Side-chain substitutions in a minibinder against FlhA

A binder for this site on FlhA, a flagellar biosynthesis protein from Alphaproteobacteria, has to fit a chemically mixed surface, where aliphatic side chains lie among polar and charged ones on helices and adjoining loops. The structures and outcomes described here all come from computational prediction and assessment of the interface, and none is measured.

Target sequence: MWVDEQNREEALFRGYTVVDPATVITTHLTEVIKDNMPELLSYAETQKLIDELSDEHKKMVEDMIPAQISMGGVQRVLQNLLTERVSIRDLATILEGVSEACGMTRNVTMITEHVRARLARQVSDMNVNDDNVIILLSLSPDWEQKFSAALVGQGDDRQLSMPPTQLQEFITQLRNAYERQAMMGEVPVLLTSPGIRPYVRSIIERFRPSTVVMSQNEIHPKAKIKTVGQV

Starting binder, 87 residues: DHFFQFILENDGDEFKEFRDAFRKNYDEVKSIIKEALFGGLSLKEANERIAKIMRENLSEKQYEKNLPVLLQLFEVIAYLKEFIGNR

Folding the sequences together gives this model.
Amino acid sequence: MWVDEQNREEALFRGYTVVDPATVITTHLTEVIKDNMPELLSYAETQKLIDELSDEHKKMVEDMIPAQISMGGVQRVLQNLLTERVSIRDLATILEGVSEACGMTRNVTMITEHVRARLARQVSDMNVNDDNVIILLSLSPDWEQKFSAALVGQGDDRQLSMPPTQLQEFITQLRNAYERQAMMGEVPVLLTSPGIRPYVRSIIERFRPSTVVMSQNEIHPKAKIKTVGQV
Amino acid sequence: DHFFQFILENDGDEFKEFRDAFRKNYDEVKSIIKEALFGGLSLKEANERIAKIMRENLSEKQYEKNLPVLLQLFEVIAYLKEFIGNR
């Protein structure tokens, strides 16, 4: 309720939303809180979110937990999404994706990748520029092969094993590609194949944490894209 | 810990009293924010409880000086509640 501008600060104090978003949210404060939200999502908070689901989706959860995945496993999928700034507002779709993925794998990382693909419209929409276009750097075929070859183990236990010199080469090439795009006024998303996305991201997170990594499965069919270079 | 550390990492002393009051009441404020984000606590009630804590730990003059930071925190909580999808 707005009566005059003199009461604007009182409205904010009482929890009302202010109309001018530029004056109320700093990018810096919001980003830090988003970085810490996975820590706030404990087991108990995960249960509270599930308790607010429709009866139909609660039934799905009862059939899935603990037979296919633990509550802790669901918590971890949600935390993984929050770590990469993916909203969990569509919990029903997320849990449907978890249920689907459990038929194929027990690896929480790979379950999360399947859920991300189910959220492709959302993931695509959050990564558009002012012109509604996703600006992409692609991962080169050479690096695609190197990352793929560095995945060791079988099935659900695969881990990335890459020589330190190869890692250093990748990070150097990544930084150079991003610097070139920054000189052109662009901050692109790195595009990778689905099978290596989480492993590529785990490397990048340590050295250039601002870099967004998407897989091809997360590009919604109707999304507008522009590839501006290659790593 | 991590959640409040960065909210309070202002390099100057400008809002020191606010930071000290939050640090002193860390567990209670964190609990209120968690209930607003993930539980059934309304934004209005969460904001009122946080404001009450600040008034109890700050003089009236200090409270008014630090009100801009407090209002900014309220807007961030509102944004994050929508991000979580818990209404």

In the starting model, binder helix 1 lays F3, F6 and I7 along the target between H28 and L40. Helix 2 sets F38 against target L40, L41, E45 and L49, while helix 4 runs past target L29, I33 and M37 to the loop around S87. Each candidate is made from the running best and compared with it.

Candidate 1 carries F74I and V76N, which produce about the same predicted binding as the start. Binder position 74 loses its contact with target F13. N76 gives up valine's contacts with target L29 and I33 for hydrogen bonds to T30 and the backbone of T26, and the pose shifts. Polar gains may offset nonpolar losses. The start remains the running best.

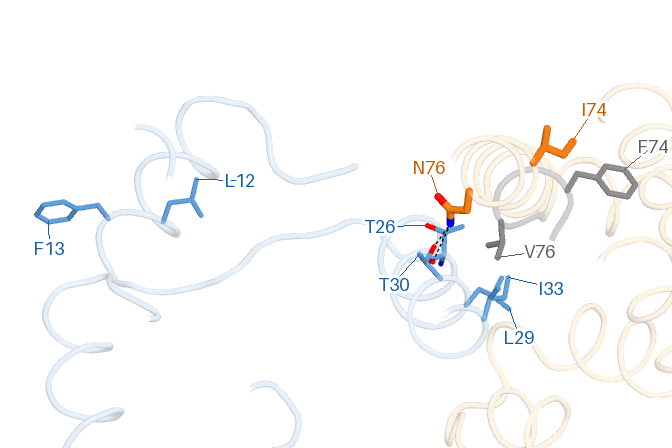
V76N and F74I near target F13, T26, L29, T30 and I33, with old side chains in gray, new ones in orange and target residues in blue. The close-ups each come from a single predicted structure, whose polar contacts are dashed; the description keeps to bonds found in a majority of the models.

In candidate 2, F83I with N86P is predicted to strengthen binding. Binder F83 lies against target K34, L82, R85, V86 and S87. In a shifted pose, I83 meets M37 and S87, keeps the backbone hydrogen bond to S87 and adds main-chain pairing with target I88 and R89. P86 grazes R89, where asparagine has no steady partner. Closer pairing with the loop plausibly helps, although neither substitution is isolated. Both are carried forward.

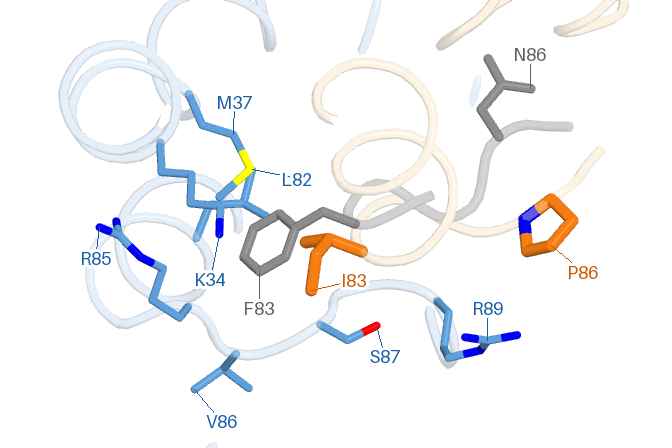
F83I and N86P with target K34, M37, L82, S87 and R89.

Candidate 3, the binder with H2E, F38L and L80F, is predicted to fall far short of the running best. It cannot be placed reliably, so only the old contacts offer clues. Binder H2 hydrogen-bonds to target E39, which a glutamate might repel. Leucine may cover target L40, L41, E45 and L49 less fully than F38 does, and phenylalanine may crowd the place L80 occupies against target M37. None is kept.

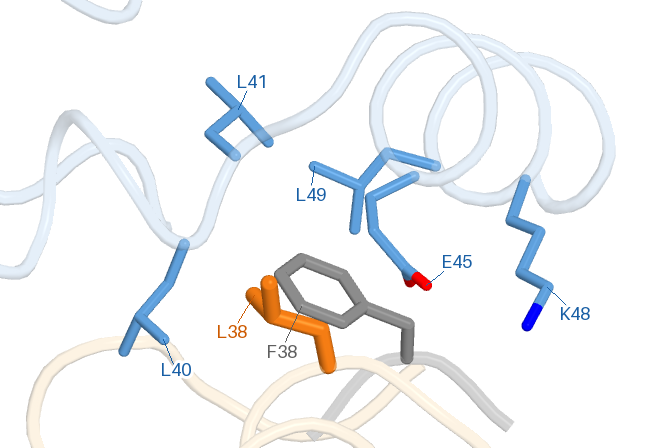
F38L with target L40, L41, E45, K48 and L49.

Q72Y and R87P, in candidate 4, produce looser computed binding, and the binding geometry is uncertain. In the running best, Q72 touches target T26 and hydrogen-bonds to T30, while R87 forms a salt bridge with target E52. Proline cannot supply that charge, and tyrosine may be too bulky to reproduce glutamine's bond. The pair is set aside.

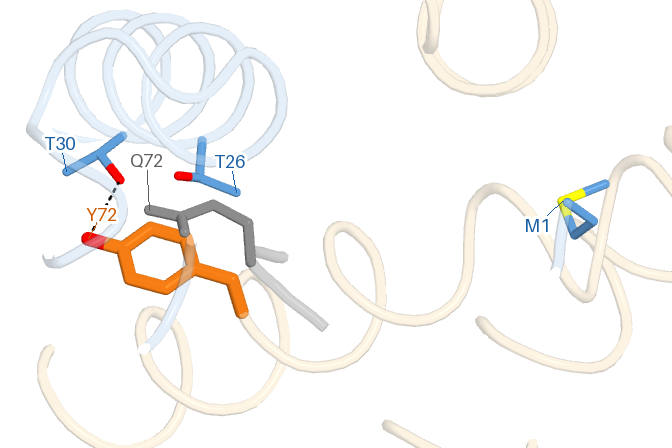
Q72Y with target M1, T26 and T30.

Candidate 5 combines F3Y, F38M and L80G, which greatly weaken predicted binding and leave no dependable model of the complex. All three alter hydrophobic contacts: binder F3 with target I33 and L40, F38 with target L40 and L49, and L80 with target M37. An added hydroxyl, a lost ring or a cavity left by helix-destabilizing glycine could each be costly. The running best stands.

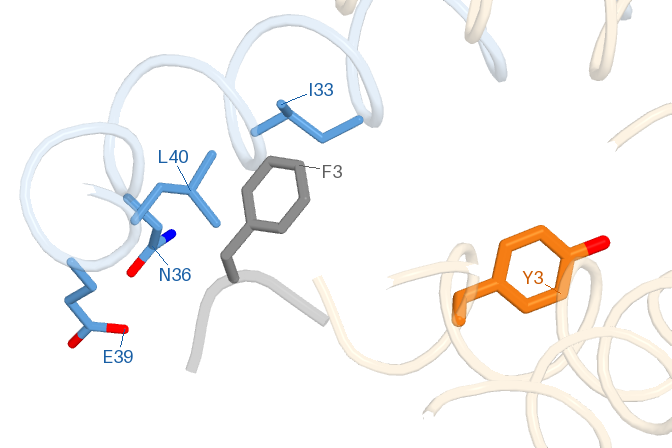
F3Y, with the variant laid onto the earlier design's pose, beside target I33, N36, E39 and L40.

The binder with E14Q and E75A, candidate 6, roughly matches the running best in predicted binding. Position 14 loses its contact with target I25, and A75 brushes target L12, where glutamate has no steady contact. Elsewhere, binder L71 gains target E9 and F13, while F6, Q72 and I84 lose contacts. Neither glutamate appears essential, and the substitutions are not retained.

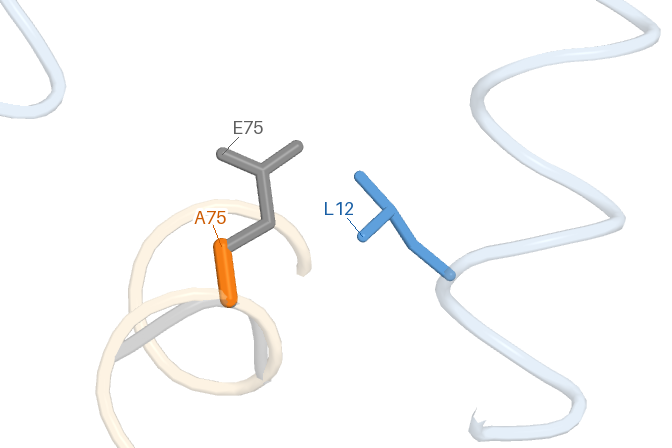
E75A near target L12, with the old binder laid onto the new pose.

In candidate 7, I83M alone produces tighter predicted binding. Methionine keeps the contacts with target M37 and S87 and also reaches L82, R85 and V86. The backbone bonds to S87 and I88 persist, that to R89 is lost, and binder Y79 now meets M37. A long, flexible side chain seems able to fill this recess while the main chain stays paired with the loop. M83 is carried forward.

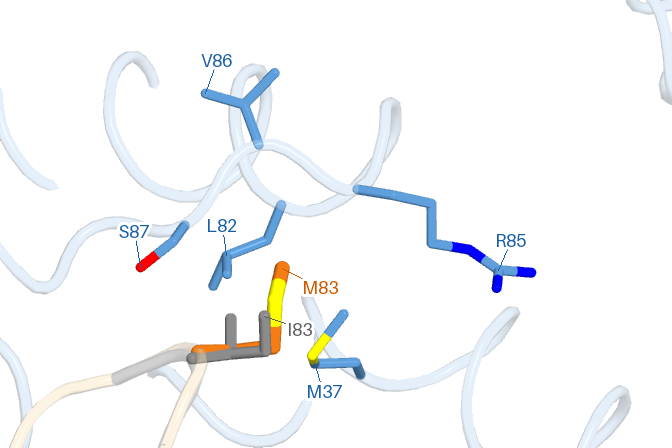
I83M among target M37, L82, R85, V86 and S87.

V76D, the sole substitution in candidate 8, strengthens modelled binding. Like valine, aspartate lies against target T30 and I33, but it also hydrogen-bonds to T30. A carboxylate is a good acceptor for a threonine hydroxyl, and this gain apparently outweighs the lost contact between binder I7 and target L29. D76 joins the running best.

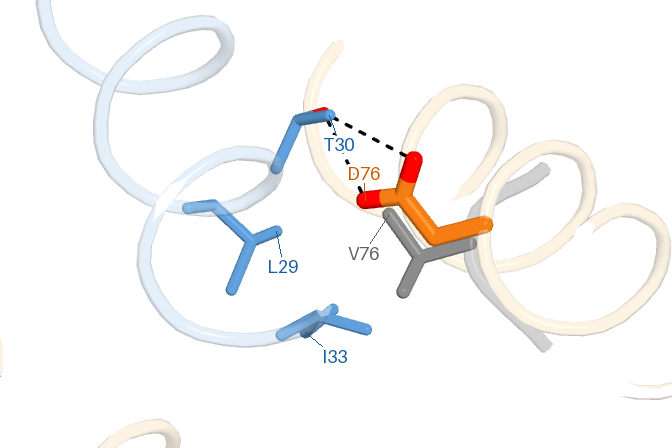
V76D with target L29, T30 and I33.

Candidate 9, with H2R and Q72T, is expected to outbind the running best. R2 only skims target E39, losing histidine's hydrogen bond, and T72 stays against target T26 without glutamine's bond to T30. These local losses do not explain the gain. It may arise elsewhere, as binder I7 gains target L29 and I33 and binder F15 gains T26, although F6 leaves target V32. Both substitutions are kept.

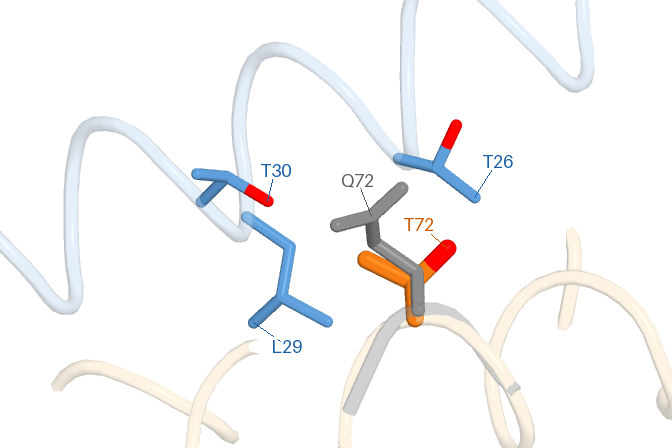
Q72T with target T26, L29 and T30.

F6Y and D76L in candidate 10 produce looser predicted binding. Y6 adds a contact with target V32 and a hydrogen bond to N36, which phenylalanine merely touches. L76 spreads across target L29, T30, I33 and K34 but cannot hydrogen-bond to T30, and binder I7, F15 and V69 lose contacts with target L29 or T26. The result fits a preference for aspartate at position 76, although Y6 may share the cost. Neither is adopted.

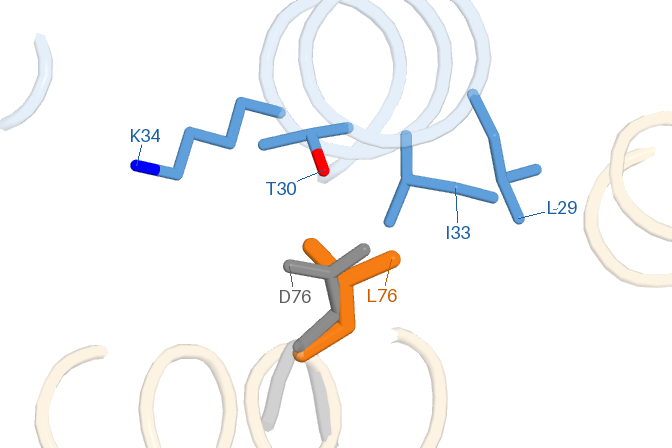
D76L with target L29, T30, I33 and K34.

In candidate 11, D11A with F15L weakens computed binding. Binder position 11 has no steady target contact in either form. F15 spans target A22, I25 and T26, whereas leucine reaches only I25, and binder I7 and L37 lose target L29 and L40, respectively. Loss of the broad aromatic face is the likelier cause, though it is not tested alone. The running best is unchanged.

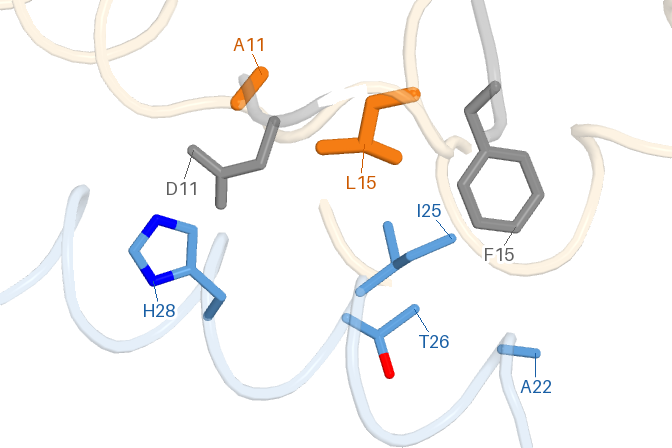
F15L and D11A with target A22, I25, T26 and H28.

The binder with L80D and M83T, candidate 12, is predicted to underperform the running best by a wide margin, and its position on the target is unresolved. Binder L80 rests on target I33, M37 and L40, a nonpolar patch where burying a carboxylate should be expensive. Threonine is probably too short to follow M83 toward target L82 and V86. Both substitutions are discarded.

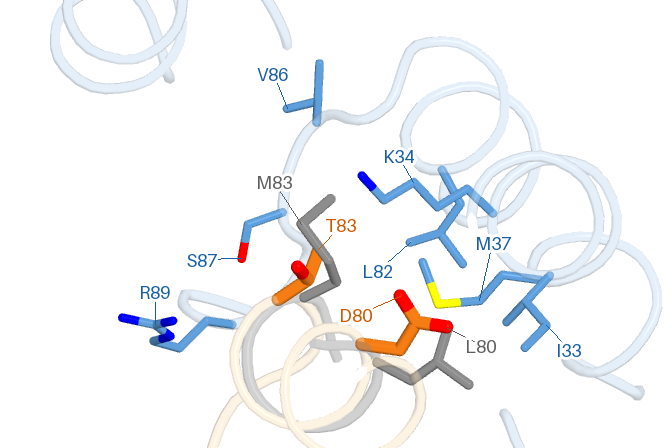
M83T and L80D with target I33, M37, L82, V86 and S87.

Candidate 13 carries F6N and D76N, which produce looser modelled binding. N6 stays against target N36 and adds a hydrogen bond to it, and N76 retains aspartate's contacts with target T30 and I33, so the local contacts offer little explanation. The neutral amide may bond to T30 more weakly. Farther away, binder E82 loses a backbone hydrogen bond to target R89, and binder R87 its salt bridge with target E52. The pair is not kept.

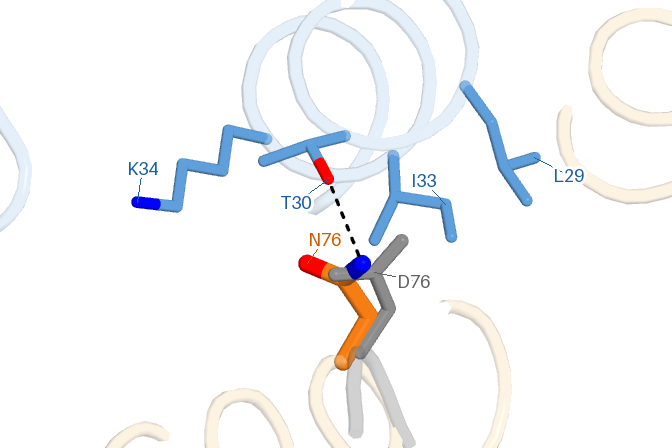
D76N with target L29, T30, I33 and K34.

R2H, F6K and D11I together strengthen predicted binding in candidate 14. The restored H2 regains its hydrogen bond to target E39. K6 makes only glancing contact with target V32 and N36, where phenylalanine rests on N36, and I11 edges toward target I25 and L29, where aspartate has no steady partner. Binder N10 now meets target H28 and V32 and hydrogen-bonds to H28. Helix 1 may be better seated overall, but the credit cannot be divided. All three are carried forward.

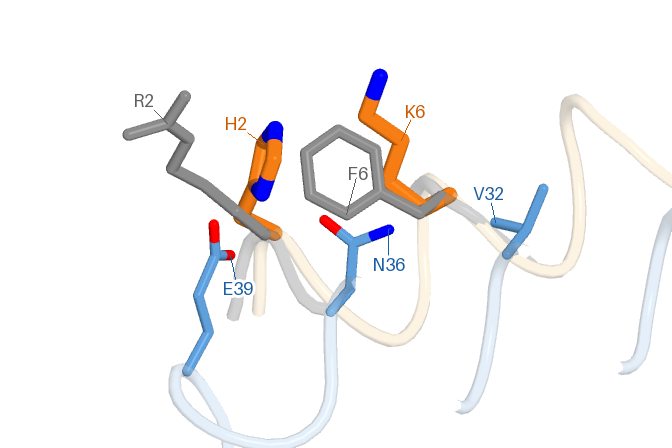
F6K and R2H with target V32, N36 and E39.

Candidate 15, the binder with T72F and M83F, falls far below the running best in predicted binding. F72 touches target T26, as threonine does. F83 keeps the backbone bonds to target S87 and I88 but loses L82 and V86, while binder Y79 and I84 lose target M37, and I84 also loses L40. The rigid ring may prop helix 4 away from the surface, although bulk at position 72 could contribute. Neither is retained.

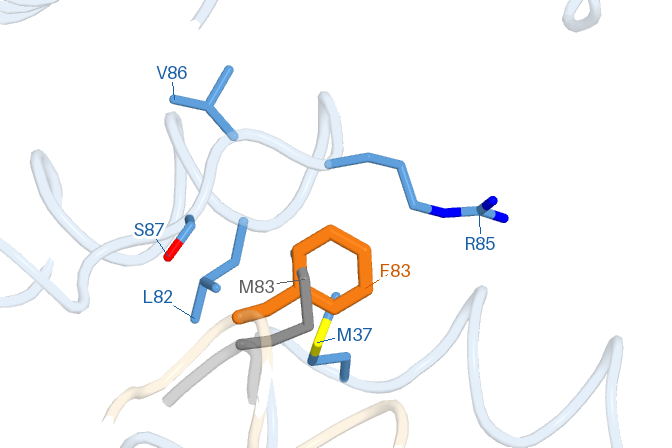
M83F among target M37, L82, R85, V86 and S87.

The best design of the series is candidate 14, which differs from the start by F6K, D11I, Q72T, V76D, F83M and N86P. Its predicted binding is far better than that of the start, and its interface is modelled with confidence.

Final binder: DHFFQKILENIGDEFKEFRDAFRKNYDEVKSIIKEALFGGLSLKEANERIAKIMRENLSEKQYEKNLPVLLTLFEDIAYLKEMIGPR

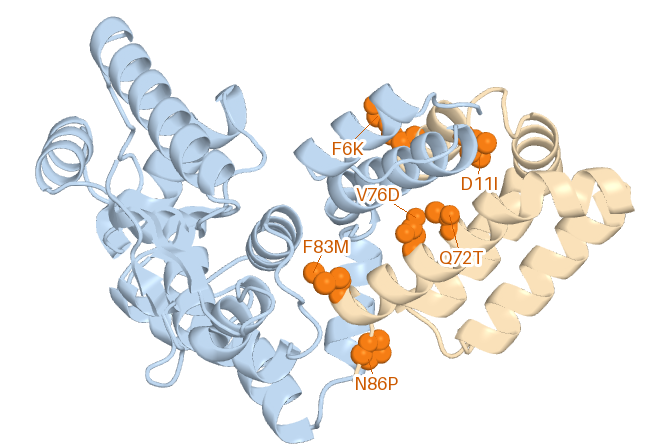
The whole final complex, with the target in pale blue, the binder in pale orange and side chains that differ from the start as orange spheres.

The predictions favor a binder with a hydrophobic center, in which F3, I7, L80 and I84 cover target L29, I33, M37 and L40. Aromatic rings flank it, with F15 over target A22, I25 and T26, and F38 over target L40 and L49. The clearest preferences, each shown by a single substitution, are flexible methionine at binder position 83, reaching target L82 and V86 while its backbone pairs with the loop, and aspartate at position 76, hydrogen-bonded to target T30. Polar partners line the rim, with binder H2, N10, K34 and E82 meeting target E39, H28, E45 and R89, respectively. On the less direct evidence of combined substitutions, the predictions disfavor charge, glycine or an aromatic ring at binder position 80, loss of the rings at 15 and 38, aromatic bulk at 72, phenylalanine or threonine at 83, and leucine or asparagine in place of D76.